# A minibinder against a barstar domain-containing protein

A tryptophan near the end of a helix is the landmark of this site on a barstar (barnase inhibitor) domain-containing protein from Hyphomicrobiales. Together with a phenylalanine, it forms an aromatic patch bordered by acidic residues and arginines.

Target sequence: MPGDRSRSDPSGFRYEADLTGRVNGKSFYWRVPGDIRARQELFAAFSGSLWFPRDGELDWDALFERLCDLDWMADRKVVLVHDALPRLPDEELRVYLTVLRDAVRWWRFDEPHELEVVFPETERERIERLLAPVEDQP

Starting minibinder, 72 residues: SAERVRRVLERLQERVFSEDAELAPHRDYWMGRVAAAHAARAGEEAYLRLGADFKRFVREFRAERDRRNGLQ

In silico complex, binder last:
């Protein structure tokens, strides 16, 4: 079953050993800065790079709402590439990853946009651990 | 989480129905499906699917309206 590893991942994320993918005119690629150390830096980076409409301060819910909208973006496919996980405390990192997972799932059935989120293969196990349900970790 | 996705879906529906009066006859149906899912204690996946269905419905409704109006 060719190509099923990245599509069948429970999170819906792609994991790549080589993140030097080409930008093409049919997809919007953004490399999330790898040196983010605070939640507000992450929000500023998203707002600036994806041109979020300015109608208030971002929080995790607002970030999720914007990622589920994308109506202001002409590109059908949006790809968020991480060279490294943001340097946030695990609690905030867990929320970030949950927001991204839910946003990818939101677009799974919708044709106007497609959202892909890419992480380094070396981070797969940590991401899967952070996203594990609380009831699976008594 | 299911709550986060439900809240986003509810906000989307309120925005769409408030901005487009021609969709008003469909409000009770679509908001009712979200309410029924909530009452059934549906998980996150159910709300994601309702969101996709709702967005498809709105898109198709508006495309048909535009076709009809664009022929004038």
């Amino acid at each position: 079953m060719p190509g099923d590893r990245s599509r069948s991942d429970p999170s819906g994320f792609r994991y790549e050993a080589d993140l030097t993918g080409r930008v093409n005119g049919k997809s919007f690629y953004w490399r999330v800065p790898g040196d983010i150390r605070a939640r507000q830096e992450l929000f500023a980076a998203f707002s600036g790079s994806l041109w979020f409409p300015r109608d208030g301060e971002l929080d995790w819910d607002a970030l999720f709402e914007r990622l589920c909208d994308l109506d202001w973006m002409a590109d059908r496919k949006v790809v968020l590439v991480h060279d490294a996980l943001p340097r946030l405390p695990d609690e905030e990192l867990r929320v970030y990853l949950t927001v991204l997972r839910d946003a990818v799932r939101w677009w799974r059935f919708d044709e106007p946009h497609e959202l892909e989120v890419v992480f380094p293969e070396t981070e797969r196990e940590r991401i899967e651990r952070l996203l594990a349900p609380v009831e699976d970790q008594p | 989480s299911a709550e986060r996705v439900r809240r986003v879906l509810e906000r989307l529906q309120e925005r769409v129905f408030s901005e487009d009066a021609e969709l008003a006859p469909h409000r009770d149906y679509w908001m009712g499906r979200v309410a029924a899912a909530h009452a059934a204690r549906a998980g996150e996946e159910a709300y994601l699917r309702l969101g996709a269905d709702f967005k498809r419905f709105v898109r198709e409704f508006r495309a048909e309206r535009d076709r009809r109006n664009g022929l004038q």

All structures and binding outcomes here are computed predictions, not measurements.

The binder's first helix lays Val5, Val8 and Leu12 across the target's Phe64 and Trp106, while its arginines pair with Asp61, Glu65 and Asp69. Its third helix covers Arg105, Trp106 and the loop beyond. Throughout, the residues named from 60 upward are the target's, and those with lower numbers are the binder's.

## 1. V5I/A46E

We begin with V5I/A46E, which enhances predicted binding over the starting design. On helix 1, Ile5 keeps valine's contacts with the target's Phe64 and Trp106 and also reaches Asp102, while Lys55 gains a hydrogen bond to the Trp106 backbone. Position 46, on helix 3, makes no lasting contact before or after. Fuller packing by isoleucine is a plausible cause, though neither mutation is tested alone. Both are kept.

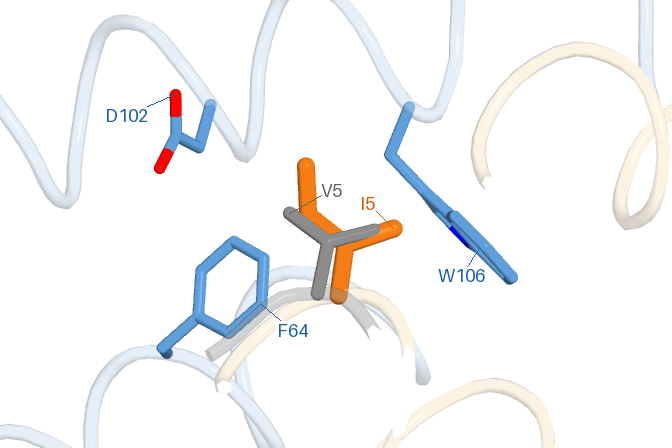
V5I beside Phe64, Asp102 and Trp106, with the old side chain gray, the new one orange and target residues blue. Throughout, dashed lines are the polar contacts of just the one model drawn; the text follows the consensus of the predictions, so the two can differ.

## 2. R4Y/V8L

The R4Y/V8L mutant is predicted to be a far weaker binder than the best design so far. On helix 1, Arg4 normally pairs with Asp61 and lies against Phe64 and Val99, while Val8 sits among Phe64, Glu65, Cys68 and Trp106. The mutant cannot be placed reliably, so the lost charge and leucine's different shape both remain suspects. Neither is kept.

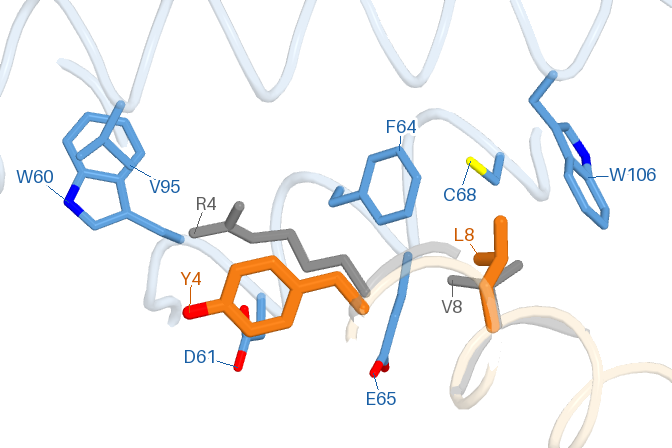
R4Y/V8L laid onto the earlier design's pose, near target Asp61, Phe64 and Trp106.

## 3. S1R

The binder bearing S1R is expected to engage the target less tightly than the best design so far. Ser1, just ahead of helix 1, makes a backbone hydrogen bond with Asp102, whereas Arg1 finds no steady partner. Perhaps the long side chain unsettles the terminus. Serine stays.

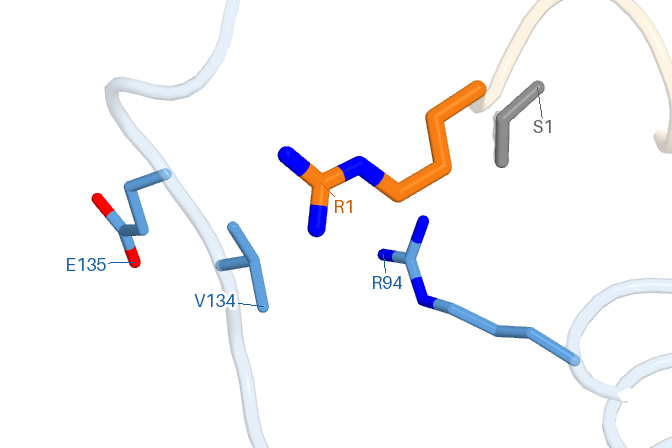
S1R with the old binder laid onto the new pose, showing target Arg94, Val134 and Glu135.

## 4. I5Y/A52I

Predicted affinity for I5Y/A52I is compromised. Ile5 fits against Phe64, Asp102 and Trp106, and Ala52 on helix 3 meets Phe109. Either larger replacement could crowd the interface, but with no trustworthy model of the complex, that is a guess. Both are dropped.

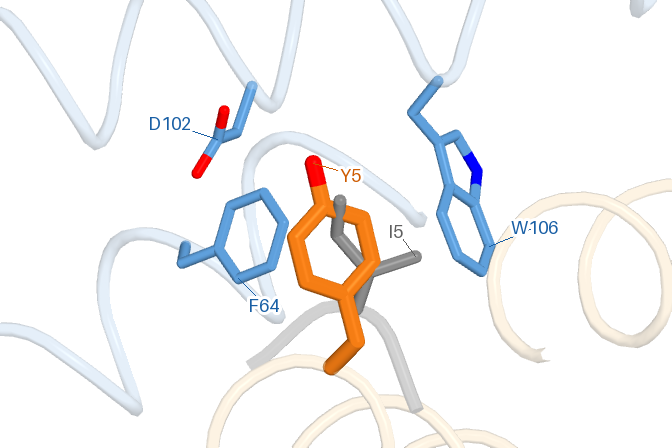
I5Y beside target Phe64, Asp102 and Trp106.

## 5. R4K/R11H

Next comes R4K/R11H, and the prediction is reduced binding. These helix 1 arginines form salt bridges to Asp61 and Glu65, respectively. Lysine keeps the charge with less reach, and histidine is shorter and mostly neutral, so either pairing could suffer. The mutant's placement is uncertain, and it is set aside.

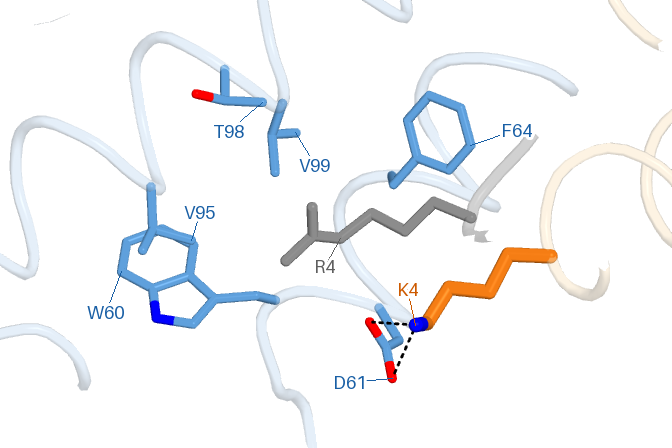
R4K near target Asp61, Phe64 and Val99.

## 6. R4Q

By prediction, R4Q leaves the binder holding the target less tightly. Glutamine can form hydrogen bonds but cannot replace arginine's salt bridge to Asp61. That charge may matter in this background, although no dependable pose emerges to confirm it. The mutation is dropped.

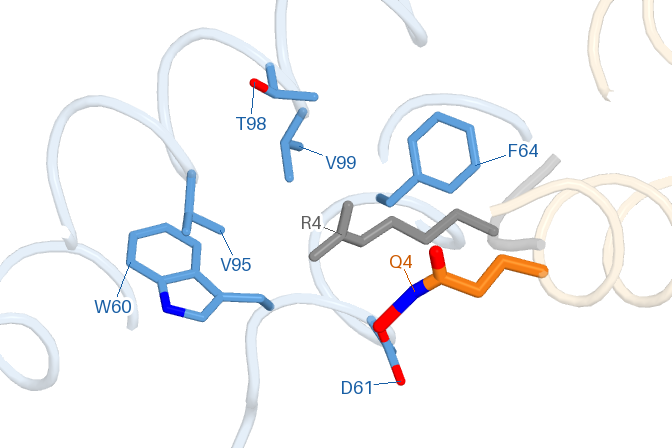
R4Q near target Asp61, Phe64 and Val99.

## 7. E44G

Here we examine E44G, which enhances computed binding. On helix 3, Glu44 pairs with the target's Arg105 but also sits close to the negatively charged Asp102. Glycine gives up both interactions, and Lys55 gains a salt bridge to Glu111. Relief of the repulsion, perhaps helped by the new pairing, seems to outweigh the loss. E44G is carried forward.

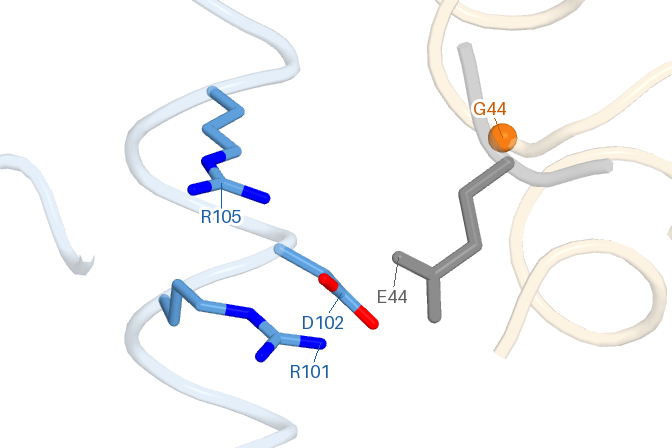
E44G opposite target Arg101, Asp102 and Arg105.

## 8. L48D/R59K

The L48D/R59K mutant is modelled as a much weaker binder than the best design so far. Leu48 on helix 3 rests against Arg105 and Trp106, whereas aspartate only grazes Arg105. Further along, Lys59 loses arginine's faint contacts with Asp110, Glu111 and Pro112. Stripping hydrophobic cover from the tryptophan looks the likelier cost, though it is not isolated. Neither mutation stays.

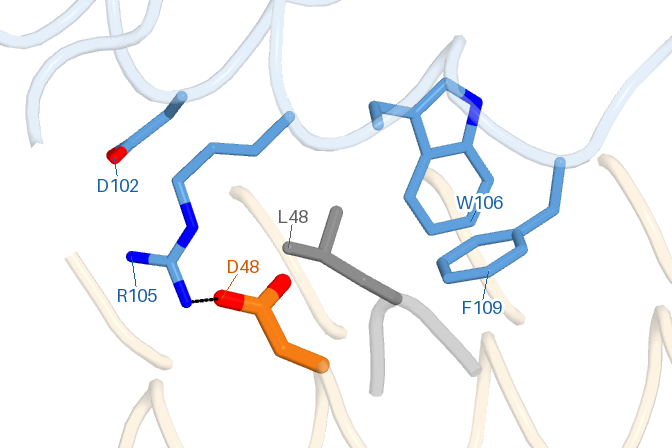
L48D beside target Arg105, Trp106 and Phe109.

## 9. R4Y

With R4Y alone, the binder is predicted to engage far less tightly than the best design so far. Tyrosine still touches Phe64 but loses arginine's hold on Asp61 and Val99. Ile5 also leaves Trp106, and Lys55 parts from Glu111. In this setting the ring apparently offers little in exchange for the charge, and it is not kept.

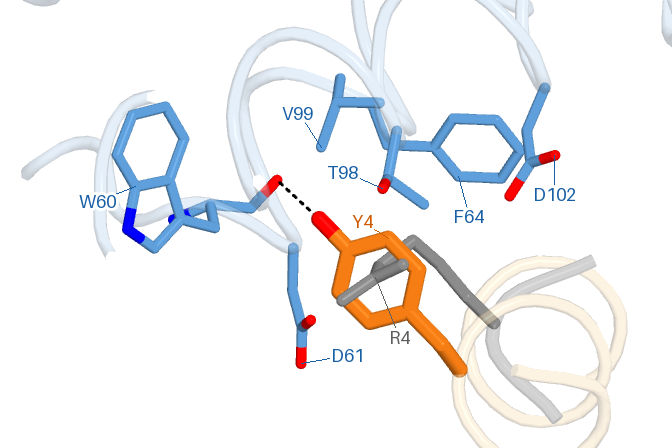
R4Y among target Asp61, Phe64, Val99 and Asp102.

## 10. V8Y

Computed affinity for V8Y is improved. Tyr8 meets the same target residues as valine: Phe64, Glu65, Cys68 and Trp106. The binder's Leu9 actually loses contact with Trp106, so the contacts alone do not explain the gain. A broad ring may simply cover the aromatic patch more fully. V8Y joins the design.

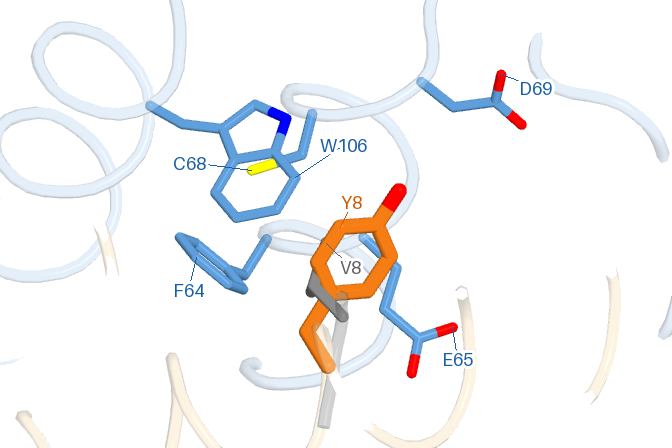
V8Y beside target Phe64, Glu65, Cys68 and Trp106.

## 11. R4Y/H38R

Turning to R4Y/H38R, the prediction is enhanced binding. Tyr4 again gives up the Asp61 salt bridge, but now retains both Phe64 and Val99 and hydrogen-bonds to Asp102. Ala52 also gains contact with Arg108. Position 38, on helix 2, has no steady target contact in either form.

R4Y did badly earlier, so its effect seems to depend on context. Tyr8, a helical turn away, may help seat the ring, though an indirect contribution from Arg38 cannot be excluded. Both mutations are kept.

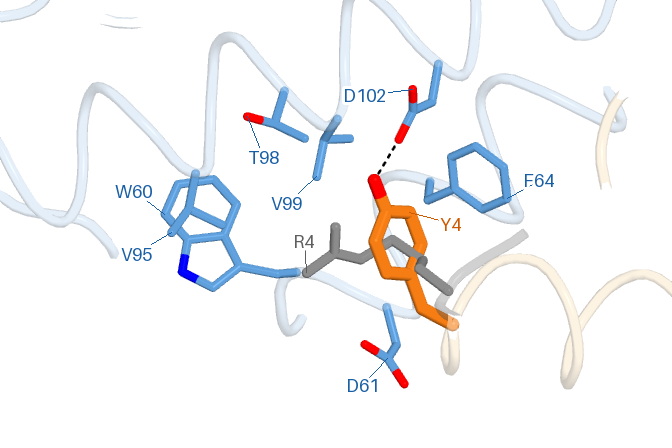
R4Y among target Asp61, Phe64, Val99 and Asp102.

## 12. Y8L

Y8L is expected to leave the binder holding on far less tightly. In the best design so far, Tyr8 covers the aromatic patch and also hydrogen-bonds to the Cys68 backbone. Leucine offers neither a flat ring nor a hydroxyl, which may be why no convincing complex emerges. Tyrosine stays.

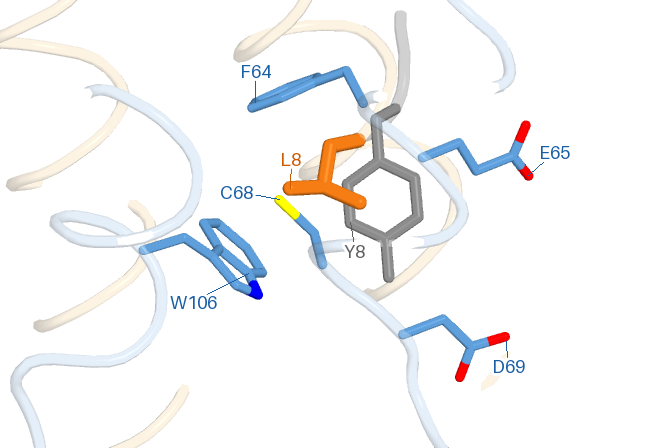
Y8L beside target Phe64, Cys68 and Trp106.

## 13. Y4M/L48K

Here the mutant is Y4M/L48K, and predicted binding is greatly diminished. Methionine cannot reproduce Tyr4's hydrogen bond to Asp102, and lysine puts a positive charge where Leu48 lay against Arg105 and Trp106. Either could hurt, but the pose is too uncertain to say. Both are discarded.

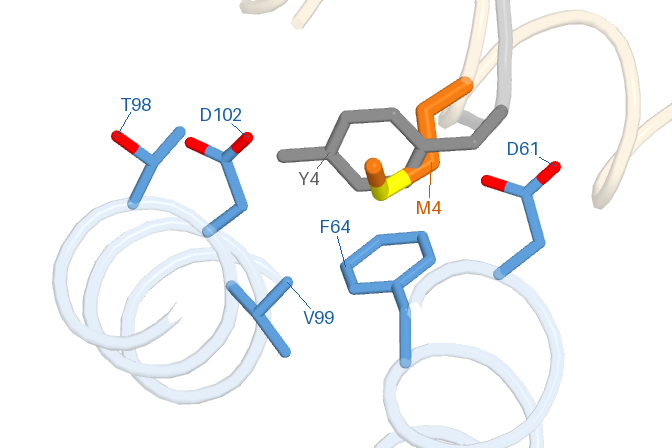
Y4M near target Phe64, Val99 and Asp102.

## 14. Y8V/K55R

The Y8V/K55R mutant is computed to be a far weaker binder than the best design so far. Val8 touches Asp61, Phe64 and Glu65 but loses Cys68 and Trp106. On helix 3, Arg55 still meets Trp106, yet trades lysine's bonds to that residue's backbone and to Glu111 for salt bridges with Asp69 and Asp71.

The whole binder shifts. Arg11 now pairs with Asp61, and Arg15 with Glu65, close to the like-charged Arg66. The links from Tyr4 to Asp102, Glu45 to Arg105 and Ala52 to Arg108 disappear. New salt bridges apparently cannot make up for the original fit, and the mutant is dropped.

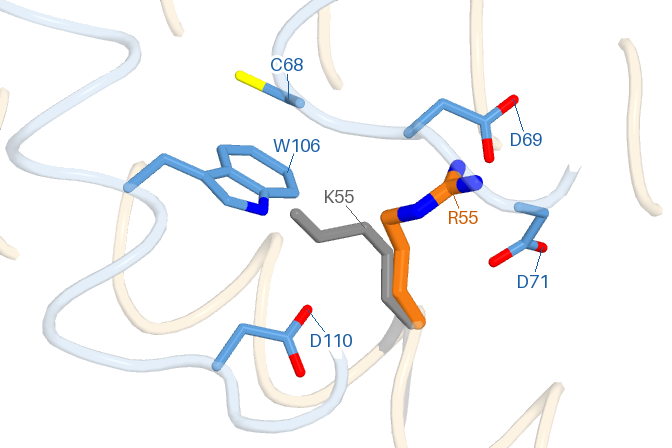
K55R with the old binder laid onto the new pose, showing target Asp69, Asp71 and Trp106.

## 15. R11P/R15H

The binder bearing R11P/R15H is predicted to engage much less tightly than the best design so far. The mutations remove the helix 1 arginines that pair with Glu65 and Asp69, and proline may also distort the helix. No reliable pose is available to separate these effects. Both arginines stay.

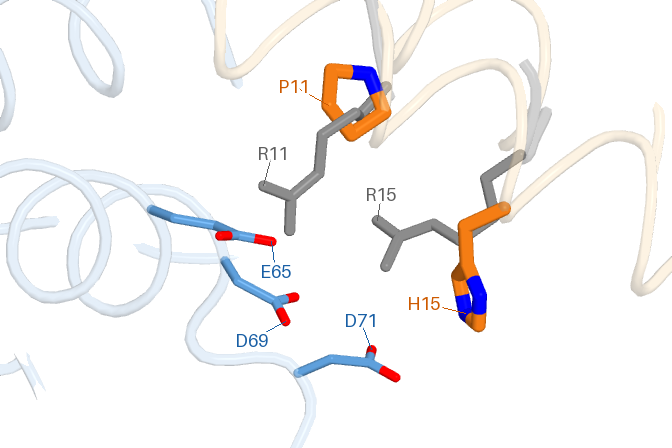
R11P/R15H opposite target Glu65, Asp69 and Asp71.

## 16. R7Q/E45Y

Modelled affinity for R7Q/E45Y is severely compromised. Gln7 on helix 1 loses the salt bridge to Asp61, and Tyr45 on helix 3 exchanges the one to Arg105 for contact with Phe109. Arg49 and Ala52 also settle against Phe109, with Ala52 leaving Arg108. Lys55 moves its hydrogen bond from the Trp106 backbone to that of Cys68. The added packing seems a poor trade for the charge pairs, and neither mutation is kept.

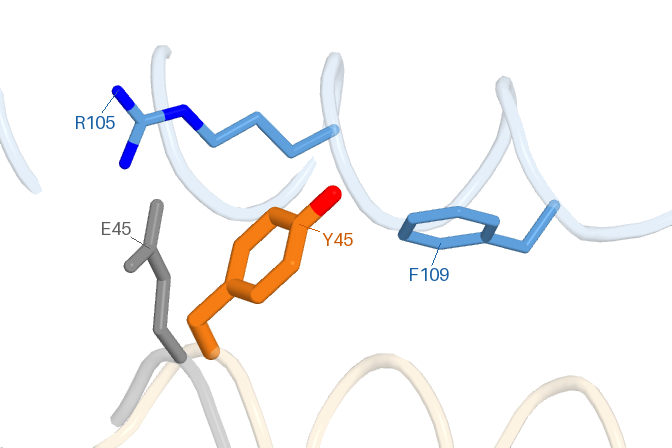
E45Y beside target Arg105 and Phe109.

## 17. R7G

For R7G, the prediction is sharply reduced binding. The salt bridge to Asp61 goes, Tyr4 loses its hydrogen bond to Asp102, and Ala52 moves from Arg108 to Phe109. Arg7 may therefore help hold the binder in register, although glycine could also loosen helix 1. Arginine is retained.

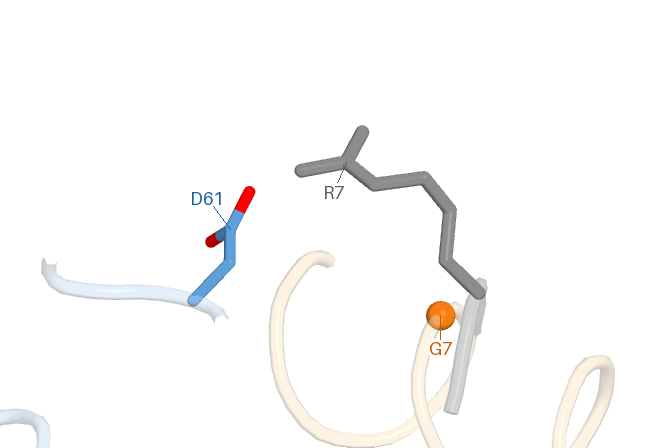
R7G opposite target Asp61.

## 18. R15K/L48D

R15K/L48D is expected to leave the binder far less tightly bound. Lys15 fails to keep arginine's salt bridge to Asp69. Asp48 stays against Arg105 and Trp106, reaches Phe109 and pairs with Arg108, but Arg7 and Glu45 lose their salt bridges, and Tyr4 switches from Asp102 to Asp61. Those losses, and perhaps the cost of burying a carboxylate, plausibly outweigh the new contacts. Both mutations are dropped.

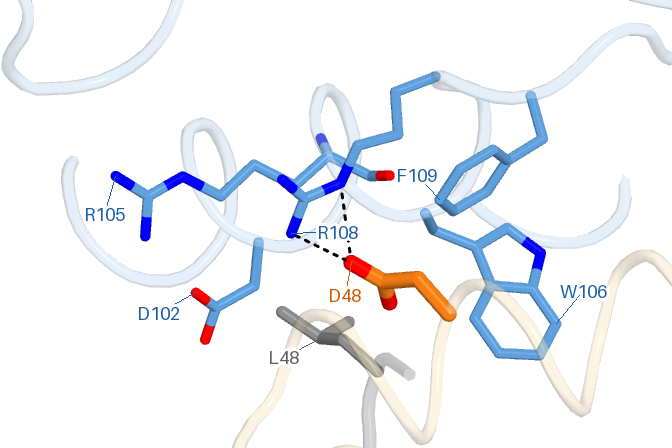
L48D among target Arg105, Trp106, Arg108 and Phe109.

## What this target wants from a binder

The best design overall is mutant 11, which carries R4Y/V5I/V8Y/H38R/E44G/A46E. It is predicted to bind far better than the starting design, with a confidently modelled interface.

Final sequence: SAEYIRRYLERLQERVFSEDAELAPHRDYWMGRVAAARAARAGGEEYLRLGADFKRFVREFRAERDRRNGLQ

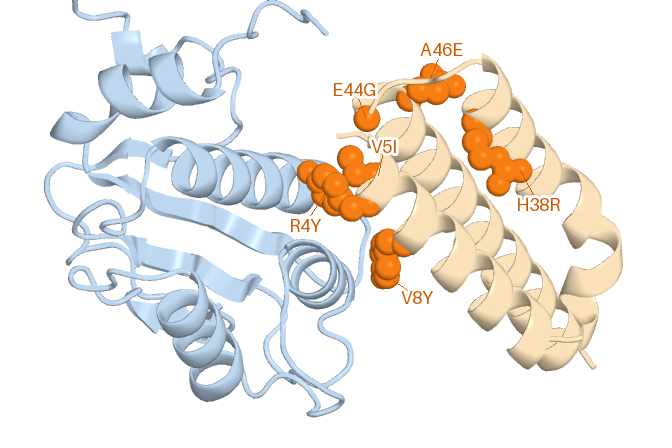
The final complex, with the target pale blue, the binder pale orange and side chains that differ from the start as orange spheres.

The predictions favor hydrophobic cover over the target's Phe64 and Trp106, supplied by the binder's Ile5, Tyr8, Leu12 and Leu48. The evidence is clearest at position 8, where tyrosine outperforms both valine and leucine. Tyrosine at position 4, reaching Asp102, is favored only in the design that also has Tyr8 and Arg38; before that, arginine does best.

Around this core, they favor matched charges: arginines at 7, 11 and 15 facing Asp61, Glu65 and Asp69, glutamate at 45 facing Arg105, and lysine at 55 linking Glu111 and the Trp106 backbone. Of these, only Arg7 is tested alone.

They argue against an acid at 44, close to Asp102, and against arginine at 1. On the weaker evidence of double mutants, they also disfavor a charge at 48, extra bulk at 5 and 52, and proline within helix 1.